# Reshaping an antibody Fv against bacterial PurS, one trial at a time

The target is the PurS subunit of bacterial phosphoribosylformylglycinamidine synthase, an enzyme of purine biosynthesis. The binder is an antibody Fv, a heavy chain (H:) paired with a light chain (L:). Binder residues carry those prefixes, and target residues are called the target's. Numbering runs sequentially along each chain, not by an antibody scheme.

Target sequence: MARVAVDVMLKPEILDPQGQAILGAIKRLGHTGVRSVRQGKHFELDVDGTLDDATLAMIEELAATLLSNPVIEDFVVRRSE

Starting design: VH: QVQLVQSGAEVKKPGSSVKVSCKASGGSSSSPTFSWVRQAPGQGLEWMGWILSGIGLTNYAQKFQGRVIITADESSNTAYMELNSLKSEDTAVYYCAKRKYKPKKGEFRSPTFQFDIWGQGTMVTVSS VL: DIVLTQTPLSLPVSLGDQASISCRSSQSLVGGKGNNLLHWYLQKPGQSPKLLIYKVSNRASGVPDRFSGSGSGTDFTLKISRVEAEDLGVYFCSQLSNSKQITFGAGTKLELK

Structure prediction before any mutation:
């Protein structure tokens, strides 16, 4: 069994309204040292067997199609050791 | 190189169903997703849906929701498109397509979902 | 669904001419410049479509540099700097929408005068 992490973030050019709202709240509380806030999604998948190239391609396609929206988001797949 | 080979031409009656197959063979650098696109004679291209082989996750075009069933057999590297309740307007060449793909762990991915690889097409004629 | 409108529908040319094909979307495509998921295909008579340009401006493998793509938002253009006989056929644009739906333009036929 292999453990895989998938992180999903909005593309840099896409406005993150929740991140902007959080940044605004931080500033209203008087904390001006934070320059930006961006929110993402984190998924952990437990996968039977080994992560060969075919399985990794399947997981990356799943990330591209189900776990993210490829129009507005990027993703990265990492193996947990 | 990956090749997509489709089943042969079919003639169908209105109200019946058709099931077209698409087998991927050759190279290994392609996405596990199979897509289906059709083209009526003298007309443009119309996307029908896709399947992520192995998992069975599907995404159908709204126009075909309820009439199309896309399936796959991972062991034979084959996808199937079944279209039900056929009408004369369903007369078309049906293509399967895939994108080239090579996994890369540890890098941000920005997939583009273009169709790099196309089958030869399957003519389906619906007539009484 | 996003409608892609191609103009012209037919483009008669002489060999060696520059050709320009427009694809306009009914809604501004999401993403910054160069990141719109808009692609171009060529279908020669009796053949399956073949990818030419992906993500607005990136040439697919084996596509000559006389083909170029540009645009953003609602307006996209495919240009051929010097038309050759092998370039004749029907050109389609396509897009992937935010709702994960794919649509194609109606096509532009590039043909000899």
């Amino acid at each position: 069994m292999a453990r895989v992490a998938v992180d999903v973030m909005l593309k840099p050019e896409i406005l993150d309204p929740q991140g902007q709202a959080i940044l605004g709240a931080i500033k209203r509380l008087g904390h001006t040292g934070v320059r930006s806030v961006r929110q993402g999604k984190h998924f952990e998948l437990d996968v039977d067997g080994t992560l060969d190239d075919a399985t990794l391609a399947m997981i990356e396609e799943l990330a591209a199609t189900l776990l993210s929206n490829p129009v507005i988001e990027d993703f990265v797949v990492r193996r947990s050791e | 190189q990956v090749q997509l080979v489709q089943s042969g031409a079919e003639v169908k009656k209105p109200g019946s169903s058709v099931k077209v197959s698409c087998k991927a063979s050759g190279g290994s650098s392609s996405s596990p997703t199979f897509s289906w696109v059709r083209q009526a004679p003298g007309q443009g291209l119309e996307w029908m849906g896709w399947i992520l082989s192995g998992i069975g996750l599907t995404n159908y075009a709204q126009k075909f929701q309820g009439r199309v069933i896309i399936t796959a057999d991972e062991s034979s590297n084959t996808a199937y498109m079944e279209l039900n309740s056929l009408k004369s307007e369903d007369t078309a060449v049906y293509y399967c397509a895939k994108r080239k793909y090579k996994p890369k762990k540890g890098e941000f991915r920005s997939p583009t979902f273009q169709f790099d690889i196309w089958g030869q097409g399957t003519m389906v004629t619906v007539s009484s | 669904d996003i409608v892609l409108t191609q103009t012209p529908l037919s483009l008669p040319v002489s060999l060696g001419d520059q050709a320009s094909i427009s694809c306009r979307s009914s809604q501004s495509l999401v993403g910054g410049k160069g990141n719109n998921l808009l692609h171009w295909y060529l279908q020669k008579p009796g053949q399956s479509p073949k990818l030419l340009i992906y993500k607005v401006s990136n040439r697919a493998s084996g596509v000559p540099d006389r083909f170029s793509g540009s645009g953003s938002g609602t307006d996209f253009t495919l240009k051929i700097s010097r038309v050759e006989a092998e370039d004749l056929g029907v050109y389609f644009c396509s897009q992937l929408s935010n709702s994960k739906q794919i649509t194609f333009g109606a096509g532009t036929k590039l043909e000899l005068k």

The site has three parts. A helix offers acidic residues (the target's Asp53, Glu60 and Glu61) beside greasy ones (Ala57, Met58, Leu62). A strand runs from the target's Asp74 to Arg79, and a loop around Asn69, Pro70, Val71 and Ile72 completes the surface. In the starting design the heavy chain covers the helix and strand, while the light chain mostly meets the loop.

Structures and outcomes alike are computed: a prediction model's own rating of the interface settles each trial, and nothing is assayed. Whether any of these designs really binds is unknown. Each trial substitutes residues in the best design so far, and only a variant predicted to be better replaces it.

## Trial 1: H:p.Phe108Tyr with H:p.Gln114Leu

H:Phe108, in CDR-H3, lies against the target's Met9, Asp74, Phe75 and Val76. H:Gln114, near the end of the same loop, has no steady contact with the target. The first substitution adds a hydroxyl to a ring; the second swaps a polar side chain for a greasy one.

The pair is expected to hurt, and the starting design stays. The model does not place the variant reliably, so contacts cannot explain the result or divide the blame.

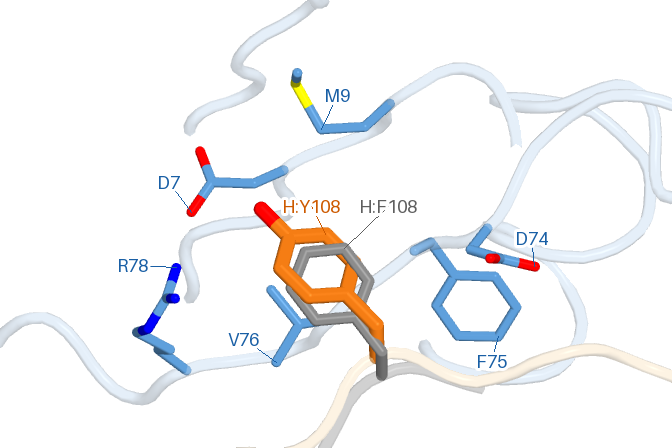
H:p.Phe108Tyr, with the old side chain in gray, the new one in orange and the target's Met9, Asp74, Phe75 and Val76 among the residues in blue. Each close-up shows one of several predicted models, with close polar atoms joined by dashes; a bond that most other predictions lack is treated as absent in the text.

## Trial 2: H:p.Thr33Tyr with H:p.Arg109Leu

H:Thr33, in CDR-H1, hydrogen-bonds to the target's Glu61 and rests against it. H:Arg109, in CDR-H3, forms a salt bridge with the target's Glu60, and it touches Phe75 while pairing with it backbone to backbone.

Predicted affinity falls steeply, and neither substitution is kept. Again the variant has no dependable placement. Losing a positive charge opposite Glu60 may contribute, but the two changes are not separated.

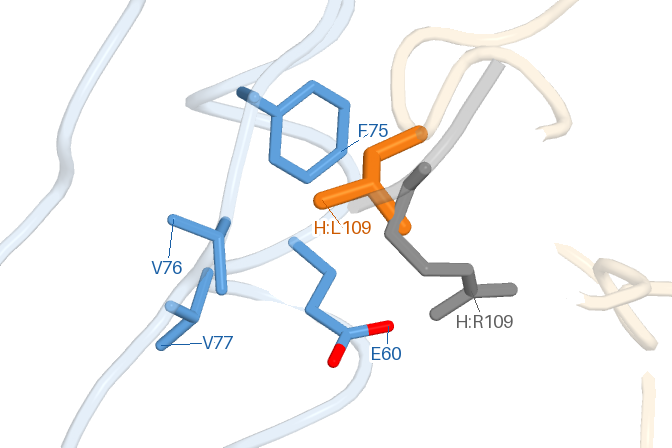
H:p.Arg109Leu laid onto the earlier design's pose, near the target's Glu60, Phe75, Val76 and Val77.

## Trial 3: H:p.Phe108Arg

This trial returns to H:Phe108 and its contacts with the target's Met9, Asp74, Phe75 and Val76. The ring gives way to a long, positively charged side chain.

The substitution is expected to help, and H:Arg108 is carried forward. It forms a salt bridge with the target's Asp74, though contacts with Met9, Phe75 and Val76 go, as does H:Pro32's contact with Met58. Opposite charges meeting at Asp74 probably outweigh the lost greasy contact.

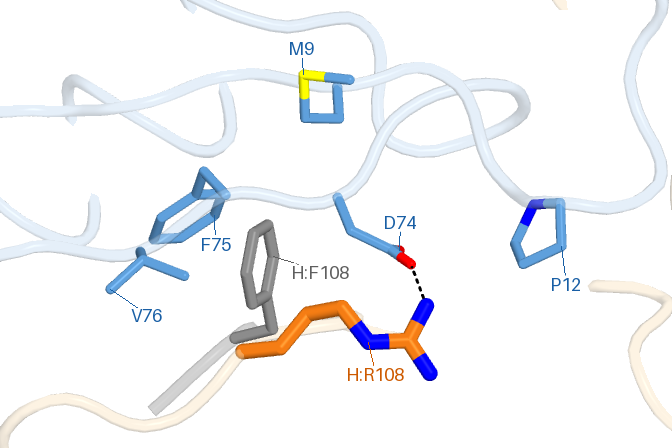
H:p.Phe108Arg beside the target's Asp74, with Met9, Pro12, Phe75 and Val76.

## Trial 4: H:p.Leu52Arg with H:p.Arg99Lys

H:Leu52, in CDR-H2, sits against the target's Glu61 and Leu62. H:Arg99, in CDR-H3, makes a salt bridge with Glu61. One substitution introduces a charge; the other keeps the charge but changes the side chain that bears it.

Predicted affinity drops by a large margin, so the best design so far stands. With no reliable pose for the variant, the contacts offer no explanation, and the fault could lie with either change.

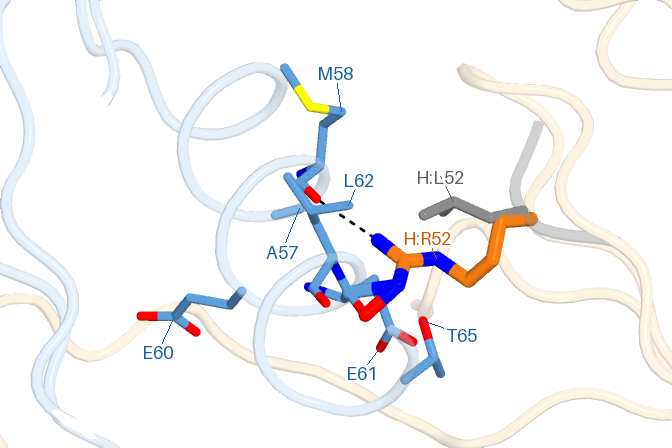
H:p.Leu52Arg near the target's Met58, Glu61, Leu62 and Thr65.

## Trial 5: H:p.Arg109Trp with H:p.Phe113Leu

H:Arg109 still has its salt bridge with the target's Glu60 and its side-chain and backbone contacts with Phe75. H:Phe113, also in CDR-H3, touches the target's Ala64, Thr65 and Pro70.

The pair is expected to hurt and is dropped. H:Trp109 keeps everything but the salt bridge, while H:Leu113 reaches only Pro70. H:Ser110 gains a hydrogen bond to the target's Lys11. Both positions lose something, and the trial cannot say which loss matters.

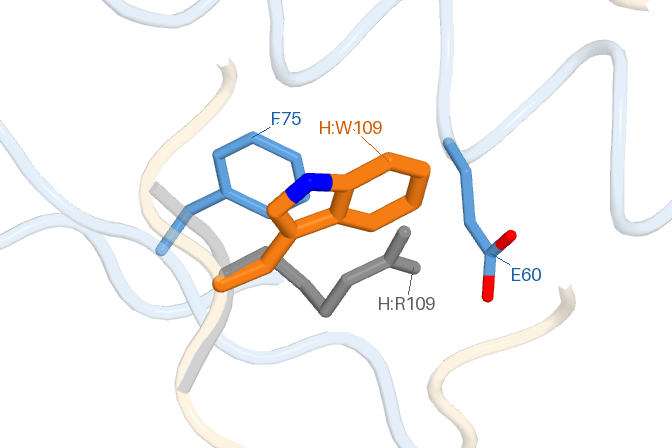
H:p.Arg109Trp against the target's Glu60 and Phe75.

## Trial 6: H:p.Tyr101Arg with H:p.Glu107Gly

H:Tyr101, in CDR-H3, leans on the target's Ala57 and Glu60 and hydrogen-bonds to Glu60. H:Glu107, farther along the loop, only grazes the target's Phe75 and Val76.

Predicted affinity rises, and both substitutions are carried forward. H:Arg101 forms salt bridges with the target's Asp53 and Glu60 and still touches Ala57; H:Gly107 grazes the same two residues as before. A positive charge near two acids is a likely source of the gain, though glycine's share is untested.

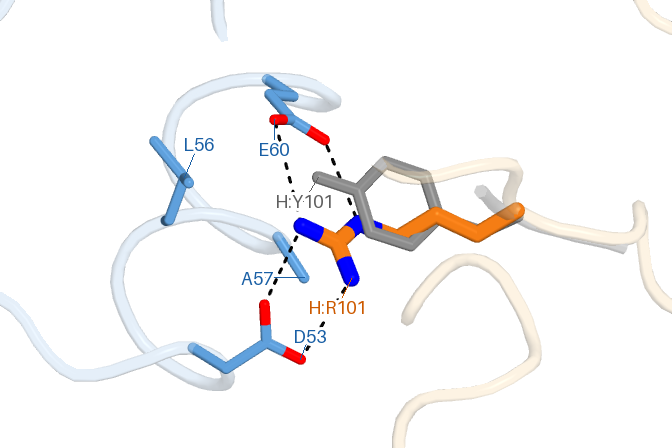
H:p.Tyr101Arg with the target's Asp53, Leu56, Ala57 and Glu60.

## Trial 7: H:p.Arg99Asn with L:p.Leu96Pro

H:Arg99 holds its salt bridge with the target's Glu61. L:Leu96, in CDR-L3, rests on the target's Val71.

Together these are expected to hurt badly, and neither stays. H:Asn99 has only slight contact with Glu61, and L:Pro96 only slight contact with Val71, although H:Pro111 newly meets the target's Pro70. Asparagine has no charge to offer Glu61, a plausible part of the loss, but the light-chain change may matter too.

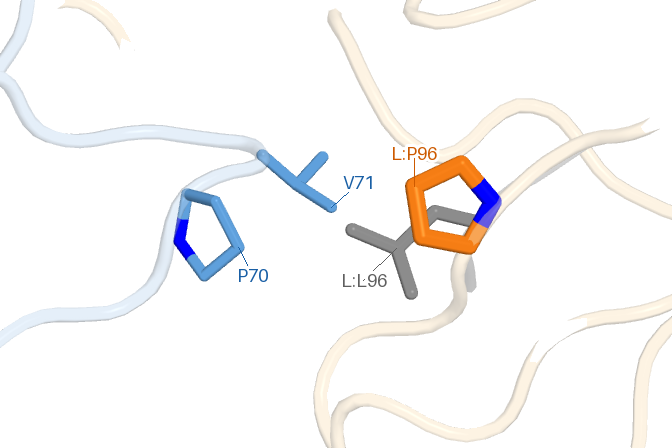
L:p.Leu96Pro near the target's Pro70 and Val71.

## Trial 8: H:p.Phe113Ile

H:Phe113 is back in place, touching the target's Ala64, Thr65 and Pro70. Here it alone is replaced, by a smaller, branched greasy residue.

The prediction is essentially unchanged, so the best design so far keeps phenylalanine. H:Ile113 retains only the contact with Pro70, while H:Leu57 gains one with the target's Leu66. That new greasy contact may offset the lost ones.

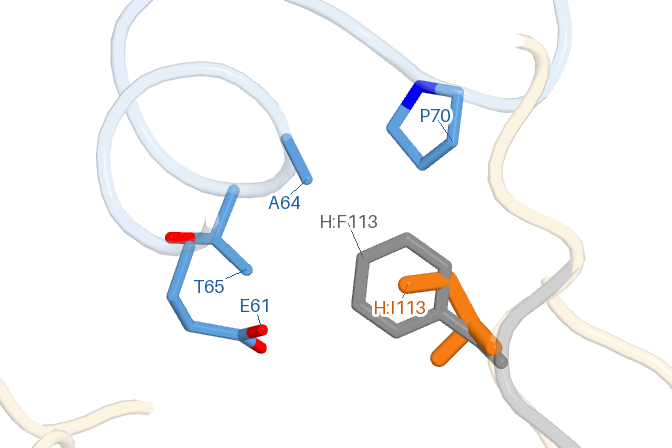
H:p.Phe113Ile near the target's Glu61, Ala64, Thr65 and Pro70.

## Trial 9: H:p.Arg108Phe, H:p.Arg109Leu and L:p.Val30Leu

H:Arg108 lies along the target's Met9 and Asp74. H:Arg109 has its salt bridge with Glu60 and its contacts with Phe75. L:Val30, in CDR-L1, touches the target's Val71 and Ile72.

Predicted affinity falls, and all three are left behind. H:Phe108 regains contact with Phe75 and Val76, and H:Leu109 keeps all but the salt bridge, yet L:Leu30 finds no steady partner. The missing salt bridge and the loosened light chain are both candidate causes.

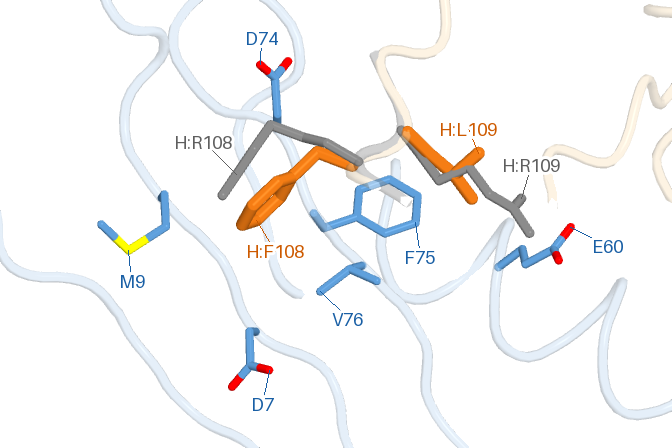
H:p.Arg108Phe and H:p.Arg109Leu around the target's Met9, Glu60, Asp74, Phe75 and Val76.

## Trial 10: L:p.Asn98Leu

L:Asn98, in CDR-L3, has only passing contact with the target's Asn69, Val71 and Ile72. The substitution trades its polar side chain for a greasy one.

It is expected to help, and L:Leu98 is carried forward. The new side chain settles against Val71 and Ile72, and the residue's backbone hydrogen-bonds to Asn69. A greasy side chain likely suits these greasy neighbors better than an amide does.

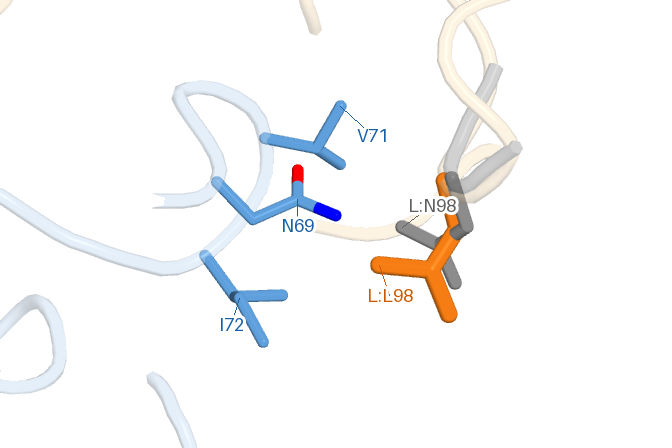
L:p.Asn98Leu beside the target's Asn69, Val71 and Ile72.

## Trial 11: H:p.Thr33Tyr

H:Thr33 still hydrogen-bonds to the target's Glu61 and touches it. Tyrosine is now tried there on its own.

Predicted affinity falls sharply, and threonine stays. H:Tyr33 actually gains contacts, with hydrogen bonds to Glu61's backbone and to Thr65. Around it, however, H:Ser31 loses its hydrogen bond to Glu61, H:Pro32 leaves Ala57, and H:Arg101 loses its salt bridge with Asp53. The larger side chain probably disturbs its neighbors.

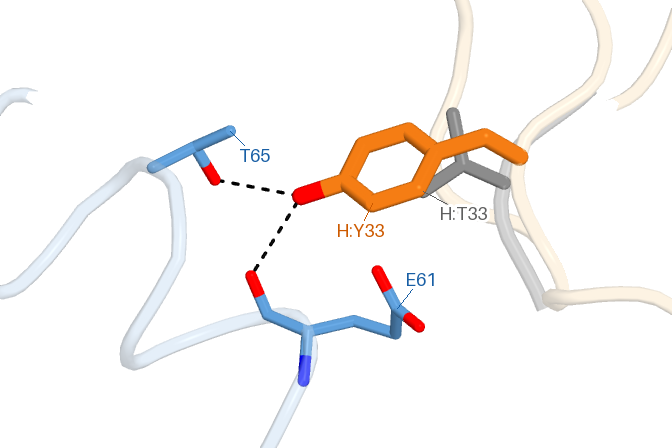
H:p.Thr33Tyr against the target's Glu61 and Thr65.

## Trial 12: H:p.Ser31Tyr, H:p.Arg108Tyr and H:p.Arg109Phe

H:Ser31, in CDR-H1, hydrogen-bonds to the target's Glu61. H:Arg108 lies on Asp74, and H:Arg109 has its salt bridge with Glu60 plus its contacts with Phe75.

The trio is expected to help, and all three are carried forward. H:Tyr31 hydrogen-bonds to Glu60 and touches Glu61; H:Tyr108 hydrogen-bonds to Asp74; H:Phe109 gives up the salt bridge but adds Val77 to its contacts. The added aromatic surface may repay the lost charges, though no single change can claim the gain.

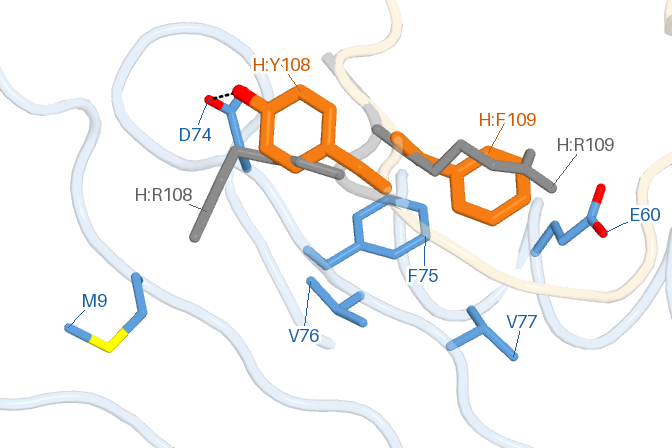
H:p.Arg108Tyr and H:p.Arg109Phe near the target's Glu60, Asp74, Phe75, Val76 and Val77.

## Trial 13: H:p.Leu52Phe with H:p.Gly106Phe

H:Leu52 touches the target's Met58, Glu61 and Leu62. H:Gly106, in CDR-H3, merely brushes Val77.

Predicted affinity rises, and both are carried forward. H:Phe52 keeps the same three partners, while H:Phe106 reaches the target's Leu51, Leu56, Val77, Arg78 and Arg79. H:Ser28 also gains a hydrogen bond to Asp53, though H:Ile55 loses Met58. Filling the space beside glycine with a ring is the likelier source of the gain, but the pair is not separated.

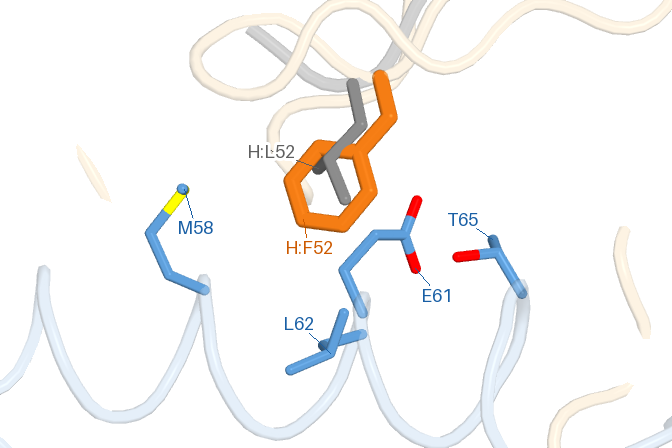
H:p.Leu52Phe over the target's Met58, Glu61, Leu62 and Thr65.

## Trial 14: H:p.Pro32Thr with H:p.Tyr108Phe

H:Pro32, in CDR-H1, touches the target's Glu61. H:Tyr108 hydrogen-bonds to Asp74 and lies against it and Val76.

The two are expected to hurt and are not kept. H:Thr32 still touches Glu61, and H:Phe108 keeps its contacts but not the hydrogen bond. Elsewhere, H:Ser28 loses Asp53, and H:Tyr31 swaps its hydrogen bond to Glu60 for contacts with Ala54, Ala57 and Met58. Losing polar partners for the target's acids may explain the fall.

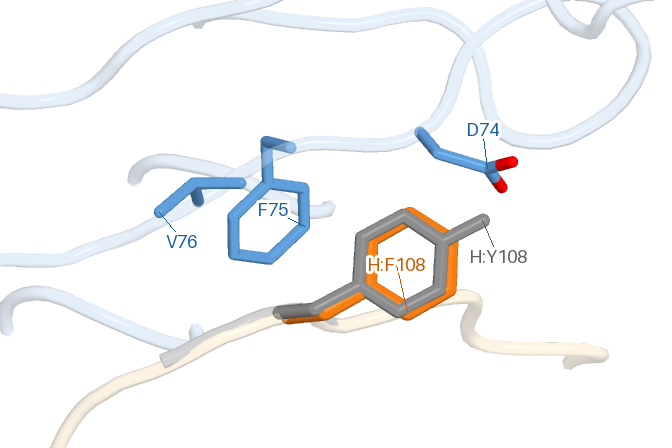
H:p.Tyr108Phe beside the target's Asp74, Phe75 and Val76.

## Trial 15: H:p.Tyr108Thr, H:p.Phe109Val and L:p.Leu96Ala

H:Tyr108 has its hydrogen bond to Asp74, H:Phe109 covers Glu60, Phe75 and Val77, and L:Leu96 rests on Val71. All three become smaller.

Predicted affinity falls heavily, and the best design so far remains. H:Thr108 and L:Ala96 have only slight contact with the target, and H:Val109 loses Val77. Reduced side-chain surface is a reasonable explanation, without showing which position costs most.

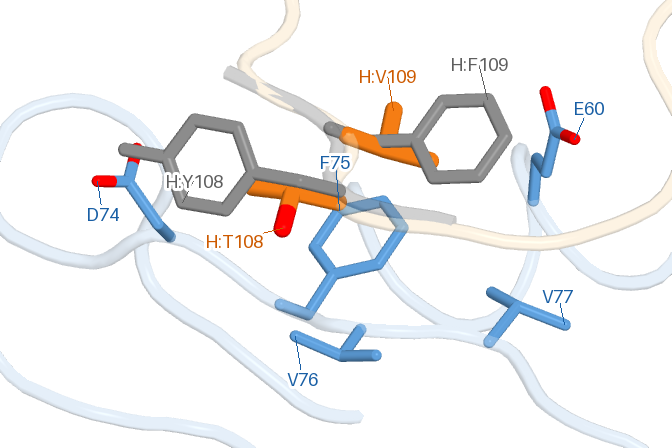
H:p.Tyr108Thr and H:p.Phe109Val near the target's Glu60, Asp74, Phe75, Val76 and Val77.

## The overall best design

The overall best is the design from Trial 13, predicted to be far better than the start, with an interface the model places confidently. It carries H:Tyr31, H:Phe52, H:Arg101, H:Phe106, H:Gly107, H:Tyr108, H:Phe109 and L:Leu98.

Final design: VH: QVQLVQSGAEVKKPGSSVKVSCKASGGSSSYPTFSWVRQAPGQGLEWMGWIFSGIGLTNYAQKFQGRVIITADESSNTAYMELNSLKSEDTAVYYCAKRKRKPKKFGYFSPTFQFDIWGQGTMVTVSS VL: DIVLTQTPLSLPVSLGDQASISCRSSQSLVGGKGNNLLHWYLQKPGQSPKLLIYKVSNRASGVPDRFSGSGSGTDFTLKISRVEAEDLGVYFCSQLSLSKQITFGAGTKLELK

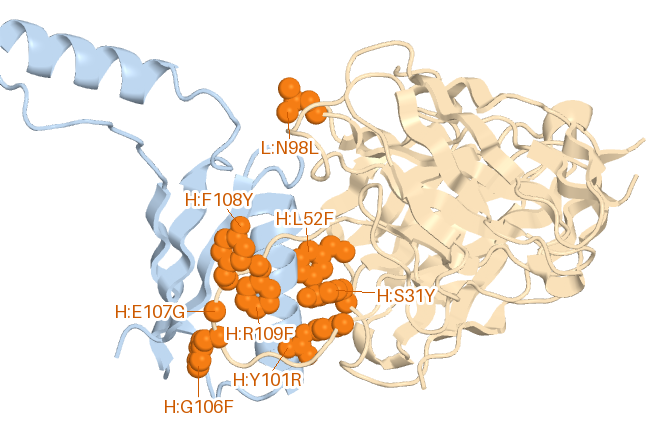
The whole final complex, target in pale blue and binder in pale orange, with side chains that differ from the start as orange spheres.

## What this target wants from a binder

Against the acidic helix, the predictions favor arginine at H:99 and H:101. Lysine and asparagine at H:99 both accompany large falls, though never alone. H:33 should stay small: tyrosine hurts there even by itself. H:52 appears to want a greasy side chain, leucine or phenylalanine; arginine fell there, but in company.

Along the strand, H:108 needs something that can answer Asp74. Arginine beats phenylalanine in a clean comparison, and tyrosine serves in the final design, although it fell beside another change in Trial 1. At H:109, arginine and phenylalanine both appear in improved designs, while leucine, tryptophan and valine appear only in combinations that fell. A ring at H:106 looks useful for its broad contact, and H:113 tolerates phenylalanine or isoleucine.

At the loop, the light chain does best with greasy side chains: leucine at L:98 has clear support, while keeping leucine at L:96 and valine at L:30 is advised more tentatively. Overall, the predictions warn against bulk at H:33, against leaving the target's acids without a charged or polar partner, and against trimming several contact residues at once.